Client: The target is an EVE domain-containing protein from Williamsia, and the site is a patch of helices and loops with both hydrophobic and acidic side chains.

The target sequence is: MTESTLGAWVFTVNGARWDSVVDIASRRGGLATRCVAANYRKDVMVAGQRALLWASGPPTGPRPRGIAGLGWITGPSEIDPENDSDEPSWLAHTDIRLLSDAERIPATDLNEVPGLAGMEILRLPQASNPSWVTRDEMAVIEPLLAGWPDPPVARSTAVG

The starting design, a 64-residue minibinder, is: SLEETMRQTGILKVIYRRARRILDAKTAEREAREGPSGEIAAQNRREAREILAEFLRRLAVVLA

Predicted structure:
Amino acid sequence: MTESTLGAWVFTVNGARWDSVVDIASRRGGLATRCVAANYRKDVMVAGQRALLWASGPPTGPRPRGIAGLGWITGPSEIDPENDSDEPSWLAHTDIRLLSDAERIPATDLNEVPGLAGMEILRLPQASNPSWVTRDEMAVIEPLLAGWPDPPVARSTAVG
Amino acid sequence: SLEETMRQTGILKVIYRRARRILDAKTAEREAREGPSGEIAAQNRREAREILAEFLRRLAVVLA
């Protein structure tokens, strides 16, 4: 994975805890951080990169595993300041909007589209968090969604 | 090319399924709120979805 091949990051959440994810997002107007593994991928995160949210879960039903949110990276990753474990954890800074249950794109639908079966999260569901999609894969995924939210914009008023 | 046509067909199928799930969810919310008086409107929305589905199926055949 390189910056030239990166289409979007893929962050995973435990679909069994989806109501908690919705509650957090509703209080903040989206998801502002995601925990990530301490690997080289976190080191290439910069504001303006695209992000997808992937929920784990059963293959079918009202909340199947699949794409459950979309948005942006908002800044470089950082060590979680509240980490108490023996191994440091890292946070990605994001602005991710959740999809409703009906708006999800199930993994089974993605597998039916030529060009998407090679996605890392489909091949290796237990792969590192974050996962990612290529630019070619993102070009196929984007039309499946109802549009992409605008990137977060810093307020740039001359008046403090 | 055949590969590009198959990809576009797959994309349209997923778009249709998603649109259908969204309409079904909105229909269910309205029926829960309105009760039996919303049944005709719900039927009309289901019929509109079937027309769209038929259009997409025909488009997929033409593109194959």

How do they meet?

Consultant: Every structure and binding outcome here is a computational prediction, not a measurement. The binder's first helix lies across the site. Its Arg7, Ile11, Val14 and Ile15 cover the area around target Val140 and Leu144, while its Arg17, Arg18, Arg21 and Ile22 meet the stretch from target Ala102 to Glu112.

Client: What happens with Val14→Phe and Arg21→Glu in the binder?

Consultant: Val14 rests against target Asp109 and Leu144. Arg21 forms a salt bridge with Asp109, hydrogen-bonds to the backbone of target Arg104 and touches Pro106. Predicted affinity decreases, so the starting design remains the current lead. The mutant has no reliable placement from which to read contacts. Glutamate may be repelled by Asp109, or phenylalanine may be too bulky.

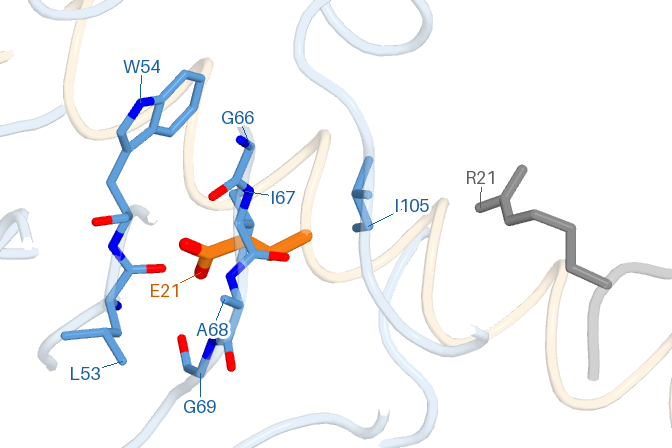
Arg21→Glu is overlaid on the earlier design's pose, with the old side chain gray, the new one orange, and target residues, including Trp54, Ile67 and Ile105, blue. Here and below, any dashes link polar atoms that lie close in one sampled model; some don't hold up in repeat predictions, and the text doesn't count them.

Client: What about Arg21→Asn with Ile22→Lys?

Consultant: Arg21 has those same partners, and Ile22 lies against target Ala102 and Glu103. The pair is computed to be unfavorable. Its binding geometry is uncertain, but short, neutral asparagine cannot reproduce the salt bridge, which may account for part of the loss.

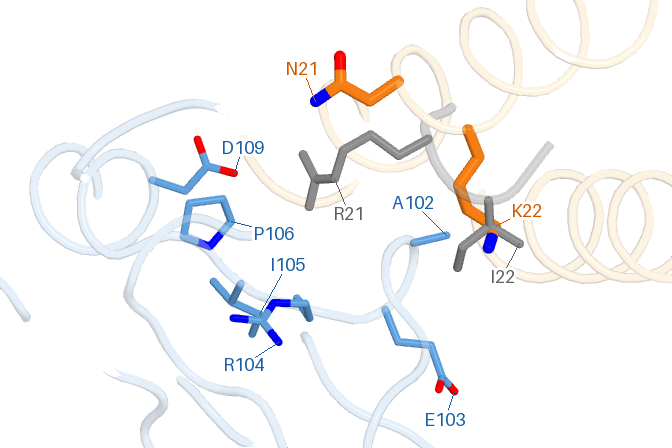
Arg21→Asn and Ile22→Lys are shown with target Ala102, Glu103, Arg104 and Asp109.

Client: And Arg7→Ser with Arg18→Asn?

Consultant: Arg7 touches target Val140, while Arg18 leans on target Glu103 and hydrogen-bonds to its backbone. Predicted affinity decreases against the current lead. No dependable arrangement emerges, though both replacements may be too short to reach the old partners.

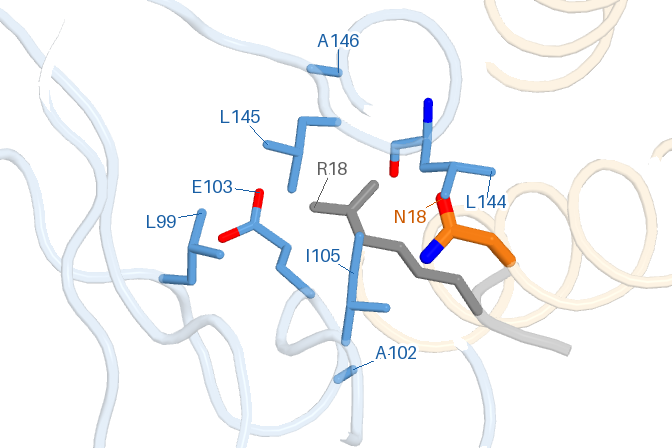
Arg18→Asn is shown with target Glu103, Leu144 and Leu145.

Client: How do Arg7→Val and Arg21→Tyr fare?

Consultant: These replace the arginine beside target Val140 and the one linking to target Arg104, Pro106 and Asp109. The mutant is computed to be unfavorable, and where it sits is unclear. Tyrosine offers bulk and a hydroxyl but no positive charge, so it plausibly suits Asp109 less well.

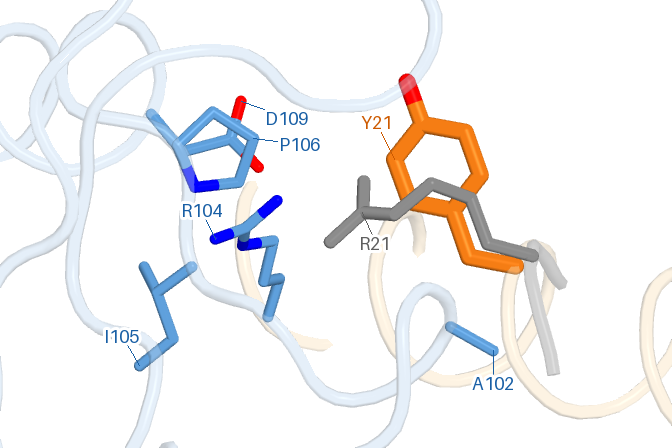
Arg21→Tyr is shown with target Arg104, Pro106 and Asp109.

Client: What do Met6→Leu and Gly10→Ala do?

Consultant: Met6 only grazes target Pro114, as Gly10 does target Val113. Predicted affinity increases, and this mutant becomes the current lead. Ala10 now sits against Val113, binder Arg7 gains contact with Pro114, and Leu6 has no lasting contact with the target. Alanine's methyl group probably fills a small gap and steadies the helix, although leucine may also contribute.

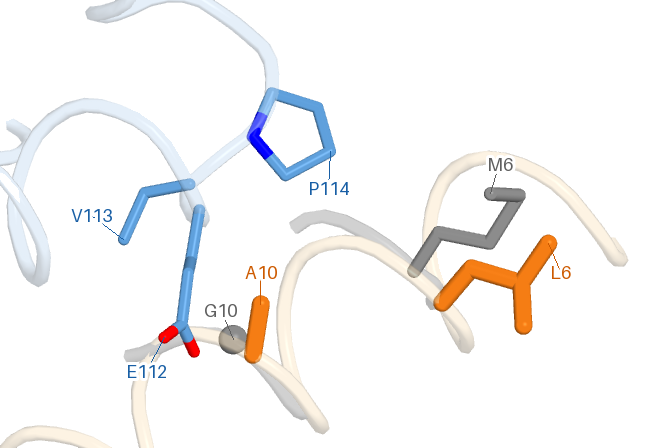
Gly10→Ala and Met6→Leu are shown with target Glu112, Val113 and Pro114.

Client: From there, what about Arg21→Ala and Arg58→Glu?

Consultant: In the current lead, Arg21 touches target Ala102 and keeps its bonds to the Arg104 backbone and Asp109. Arg58, in the binder's second helix, has no regular target partner. Predicted affinity decreases sharply, and the mutant cannot be placed with confidence. Losing Arg21's polar bonds is the likelier cause, but the charge reversal at 58 may add to it.

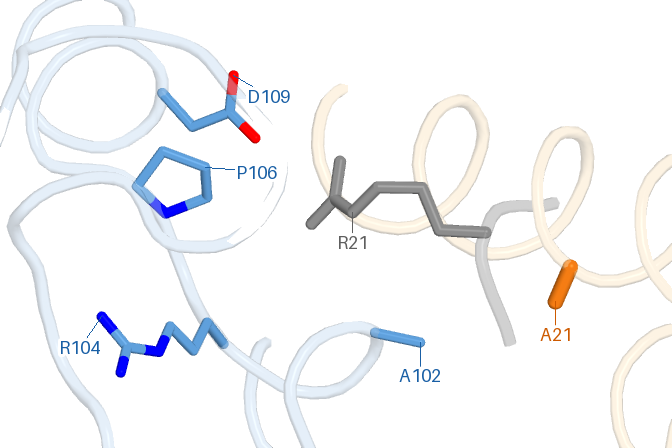
Arg21→Ala is overlaid on the earlier design's pose beside target Ala102, Arg104, Pro106 and Asp109.

Client: What follows from Ile11→Leu and Arg58→Val?

Consultant: Ile11 contacts target Val140, while Arg58 stays out of the interface. This pair is computed to be strongly unfavorable, with no trustworthy picture of the complex. Leucine's different branching might fit the hydrophobic patch poorly, or valine might disturb the second helix.

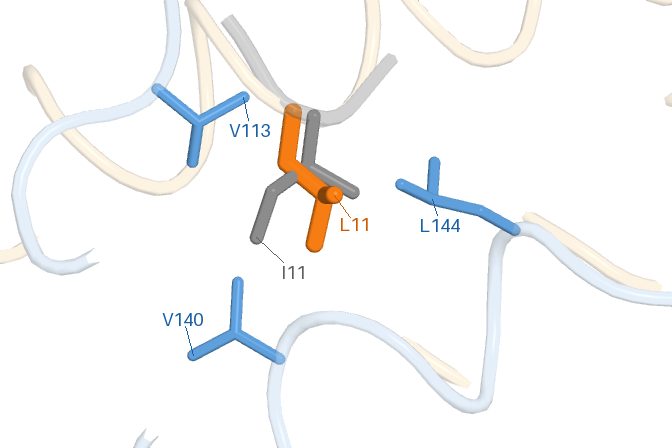
Ile11→Leu is shown with target Val113, Val140 and Leu144.

Client: And Arg7→Phe with Arg21→Tyr?

Consultant: Arg7 rests on target Pro114, and Arg21 engages target Ala102, Arg104 and Asp109. There is a large decrease in predicted affinity. The new contacts are unresolved, but as with the other replacements at 21, losing the positive charge beside Asp109 is a reasonable suspect.

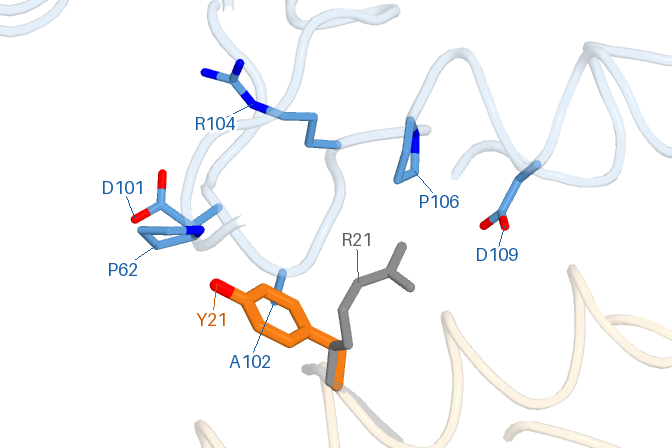
Arg21→Tyr is shown with target Ala102, Arg104, Pro106 and Asp109.

Client: How about Thr9→Val and Thr27→Ser?

Consultant: Both threonines are in the first helix, and neither consistently touches the target. Predicted affinity decreases. The replacements make no steady contact either, so the interface does not explain the result.

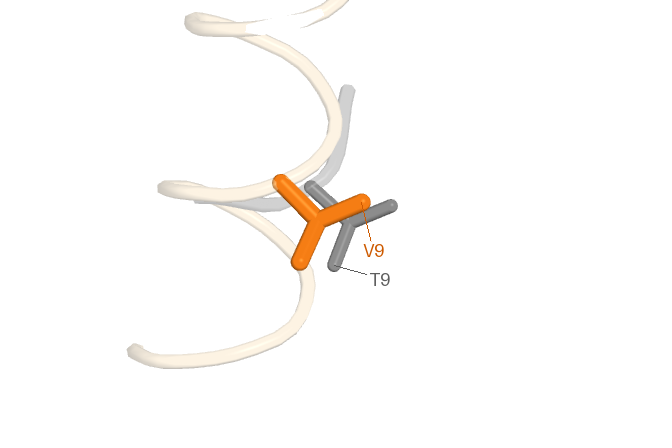
Thr9→Val is shown, with no target residue near enough to draw.

Client: What happens with Ile22→Tyr and Arg58→Leu?

Consultant: Ile22 lies against target Ala102 and Glu103, whereas Arg58 lacks a target partner. The combination is computed to be highly unfavorable, and its position on the target is uncertain. A large ring may not fit where isoleucine does, though the mutation at 58 could share the blame.

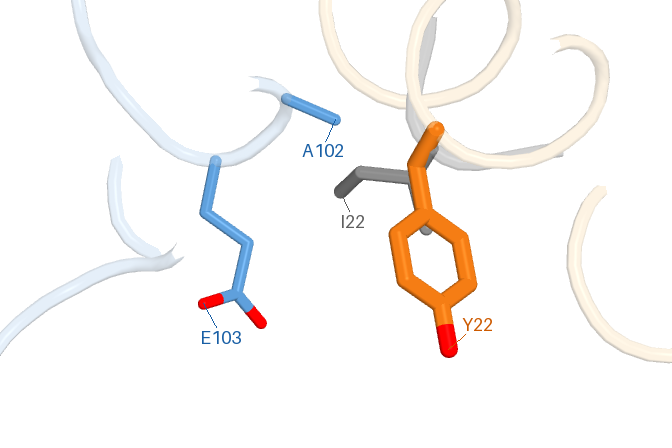
Ile22→Tyr is overlaid on the earlier design's pose beside target Ala102 and Glu103.

Client: What about Pro36→Ala with Arg46→Glu?

Consultant: Pro36 is in the binder's loop and Arg46 in its second helix, both without stable target contacts. Predicted affinity is essentially unchanged, and the current lead stays. The new residues also remain off the interface, which may be why the pair is tolerated.

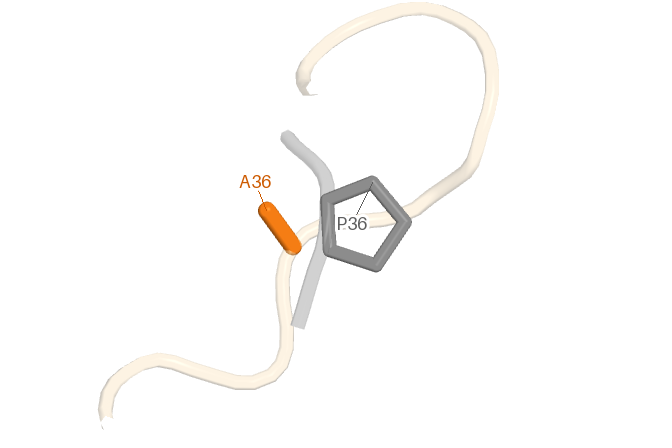
Pro36→Ala is shown, with no target residue within drawing range.

Client: And Arg58→Glu with Val62→Leu?

Consultant: Neither of these second-helix residues holds on to the target. The mutant is computed to be unfavorable. Its new side chains find no target partners, leaving the loss unexplained by contacts. The drop is smaller than when Arg58→Glu accompanies Arg21→Ala, which is consistent with a role for Arg21.

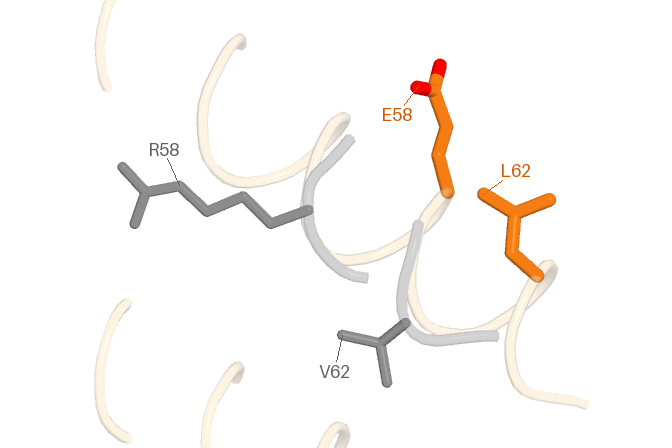
Arg58→Glu and Val62→Leu are shown with the old binder overlaid on the new pose and no target residue close enough to draw.

Client: How do Thr9→Val and Gln43→Arg fare?

Consultant: Thr9 in the first helix and Gln43 in the second make no persistent target contact. Predicted affinity increases greatly, and both mutations join the current lead. Neither new residue steadily touches the target, so contacts offer no explanation. Since Thr9→Val also appears in an unfavorable pair, Arg43 may be responsible, perhaps through helix stability or long-range attraction to the acidic site, but neither mutation is seen alone.

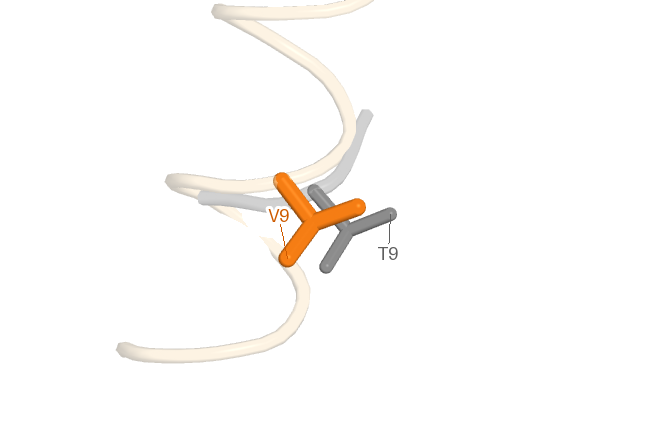
Thr9→Val is shown on the binder, with no target residue close enough to include.

Client: What do Arg7→Gln and Leu52→Glu do?

Consultant: In the current lead, Arg7 touches target Pro114 and hydrogen-bonds to its backbone. Leu52, in the second helix, is off the interface. The pair is computed to be favorable, and the mutant becomes the current lead. Gln7 lies against target Val113 and hydrogen-bonds to the backbone of Gly115, while Glu52 has no steady partner on the target. The shorter amide may fit this stretch of backbone better, though its effect cannot be separated from that of Glu52.

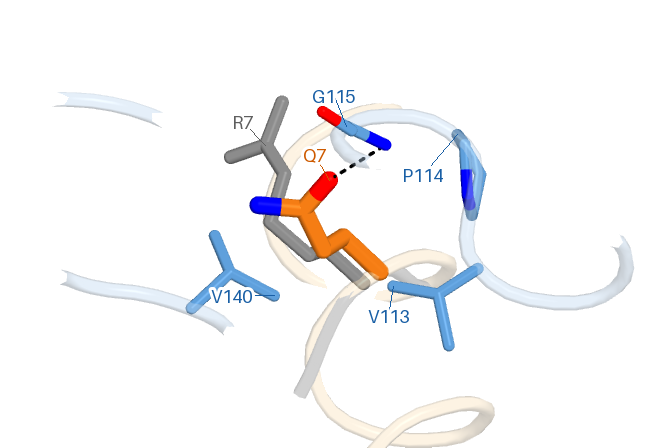
Arg7→Gln is shown with target Val113, Pro114, Gly115 and Val140.

Client: What about Ala10→Asp and Ile22→Ala?

Consultant: Ala10 touches target Val113, and Ile22 touches target Ala102 and Glu103. Predicted affinity decreases steeply. Asp10 still meets Val113, but Ala22 loses isoleucine's contacts. Binder Gln7 trades target Val113 and Gly115 for Val140, binder Ile11 trades Leu144 for Pro143, and binder Val14 picks up Glu112. A carboxylate against a hydrophobic side chain, together with lost packing at 22, probably shifts the helix.

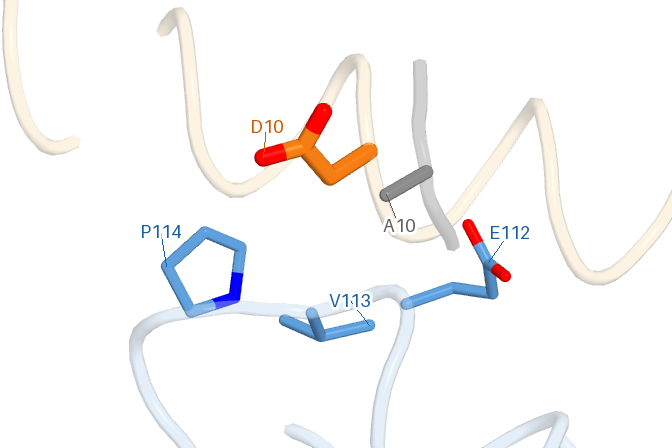
Ala10→Asp is shown with target Glu112, Val113 and Pro114.

Client: And Gln7→Ser with Ile22→Lys?

Consultant: Gln7 engages target Val113 and the Gly115 backbone, while Ile22 meets target Ala102 and Glu103. This mutant is computed to be markedly unfavorable. Ser7 only brushes target Pro114, whereas Lys22 keeps both of isoleucine's partners. Serine is probably too short to make glutamine's hydrogen bond, though lysine may carry a cost too.

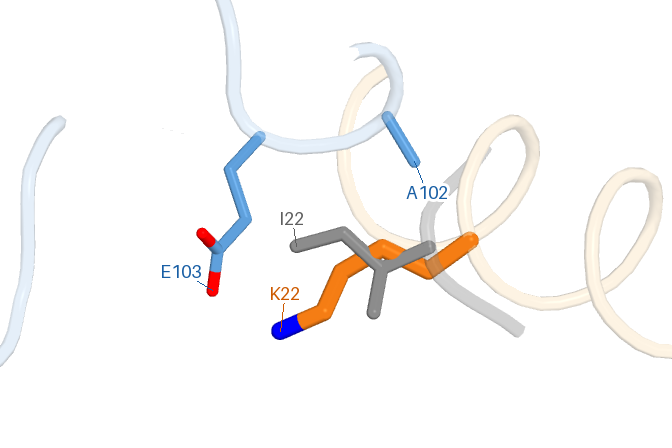
Ile22→Lys is shown with target Ala102 and Glu103.

Client: Which design comes out best overall?

Consultant: It is the one carrying Met6→Leu, Arg7→Gln, Thr9→Val, Gly10→Ala, Gln43→Arg and Leu52→Glu. Its predicted affinity is far above that of the starting design, and its interface is modelled with confidence.

Its sequence is: SLEETLQQVAILKVIYRRARRILDAKTAEREAREGPSGEIAARNRREAREIEAEFLRRLAVVLA

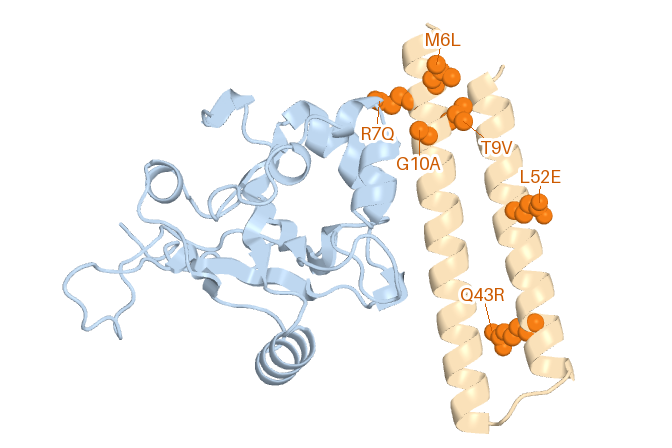
The whole final complex is shown with the target pale blue, the binder pale orange and the side chains that differ from the start as orange spheres.

Client: So what does this target want from a binder?

Consultant: The predictions favor a helix with a hydrophobic stretch followed by a positively charged one. In the first, small Ala10 meets target Val113, and branched Ile11, Val14 and Ile15 gather around target Leu144, with Ile11 also reaching Val140. In the second, Arg17 pairs with target Asp109 and Glu112, Arg18 hydrogen-bonds to the backbones of target Glu103 and Leu144, and Arg21 links target Asp109 and the Arg104 backbone. At the edges, they favor a polar side chain at 7 long enough to reach the target backbone, such as glutamine, and isoleucine at 22 against target Ala102 and Glu103.

They disfavor replacing Arg21, shortening Arg18, and putting serine at 7, aspartate at 10, leucine at 11 or phenylalanine at 14. Every mutant that replaces Ile22 or Arg58 also has lower predicted affinity. All these mutations come in pairs, so each individual warning is an inference. Positions away from the interface also deserve attention, since the largest predicted gain comes from a pair with no steady target contact.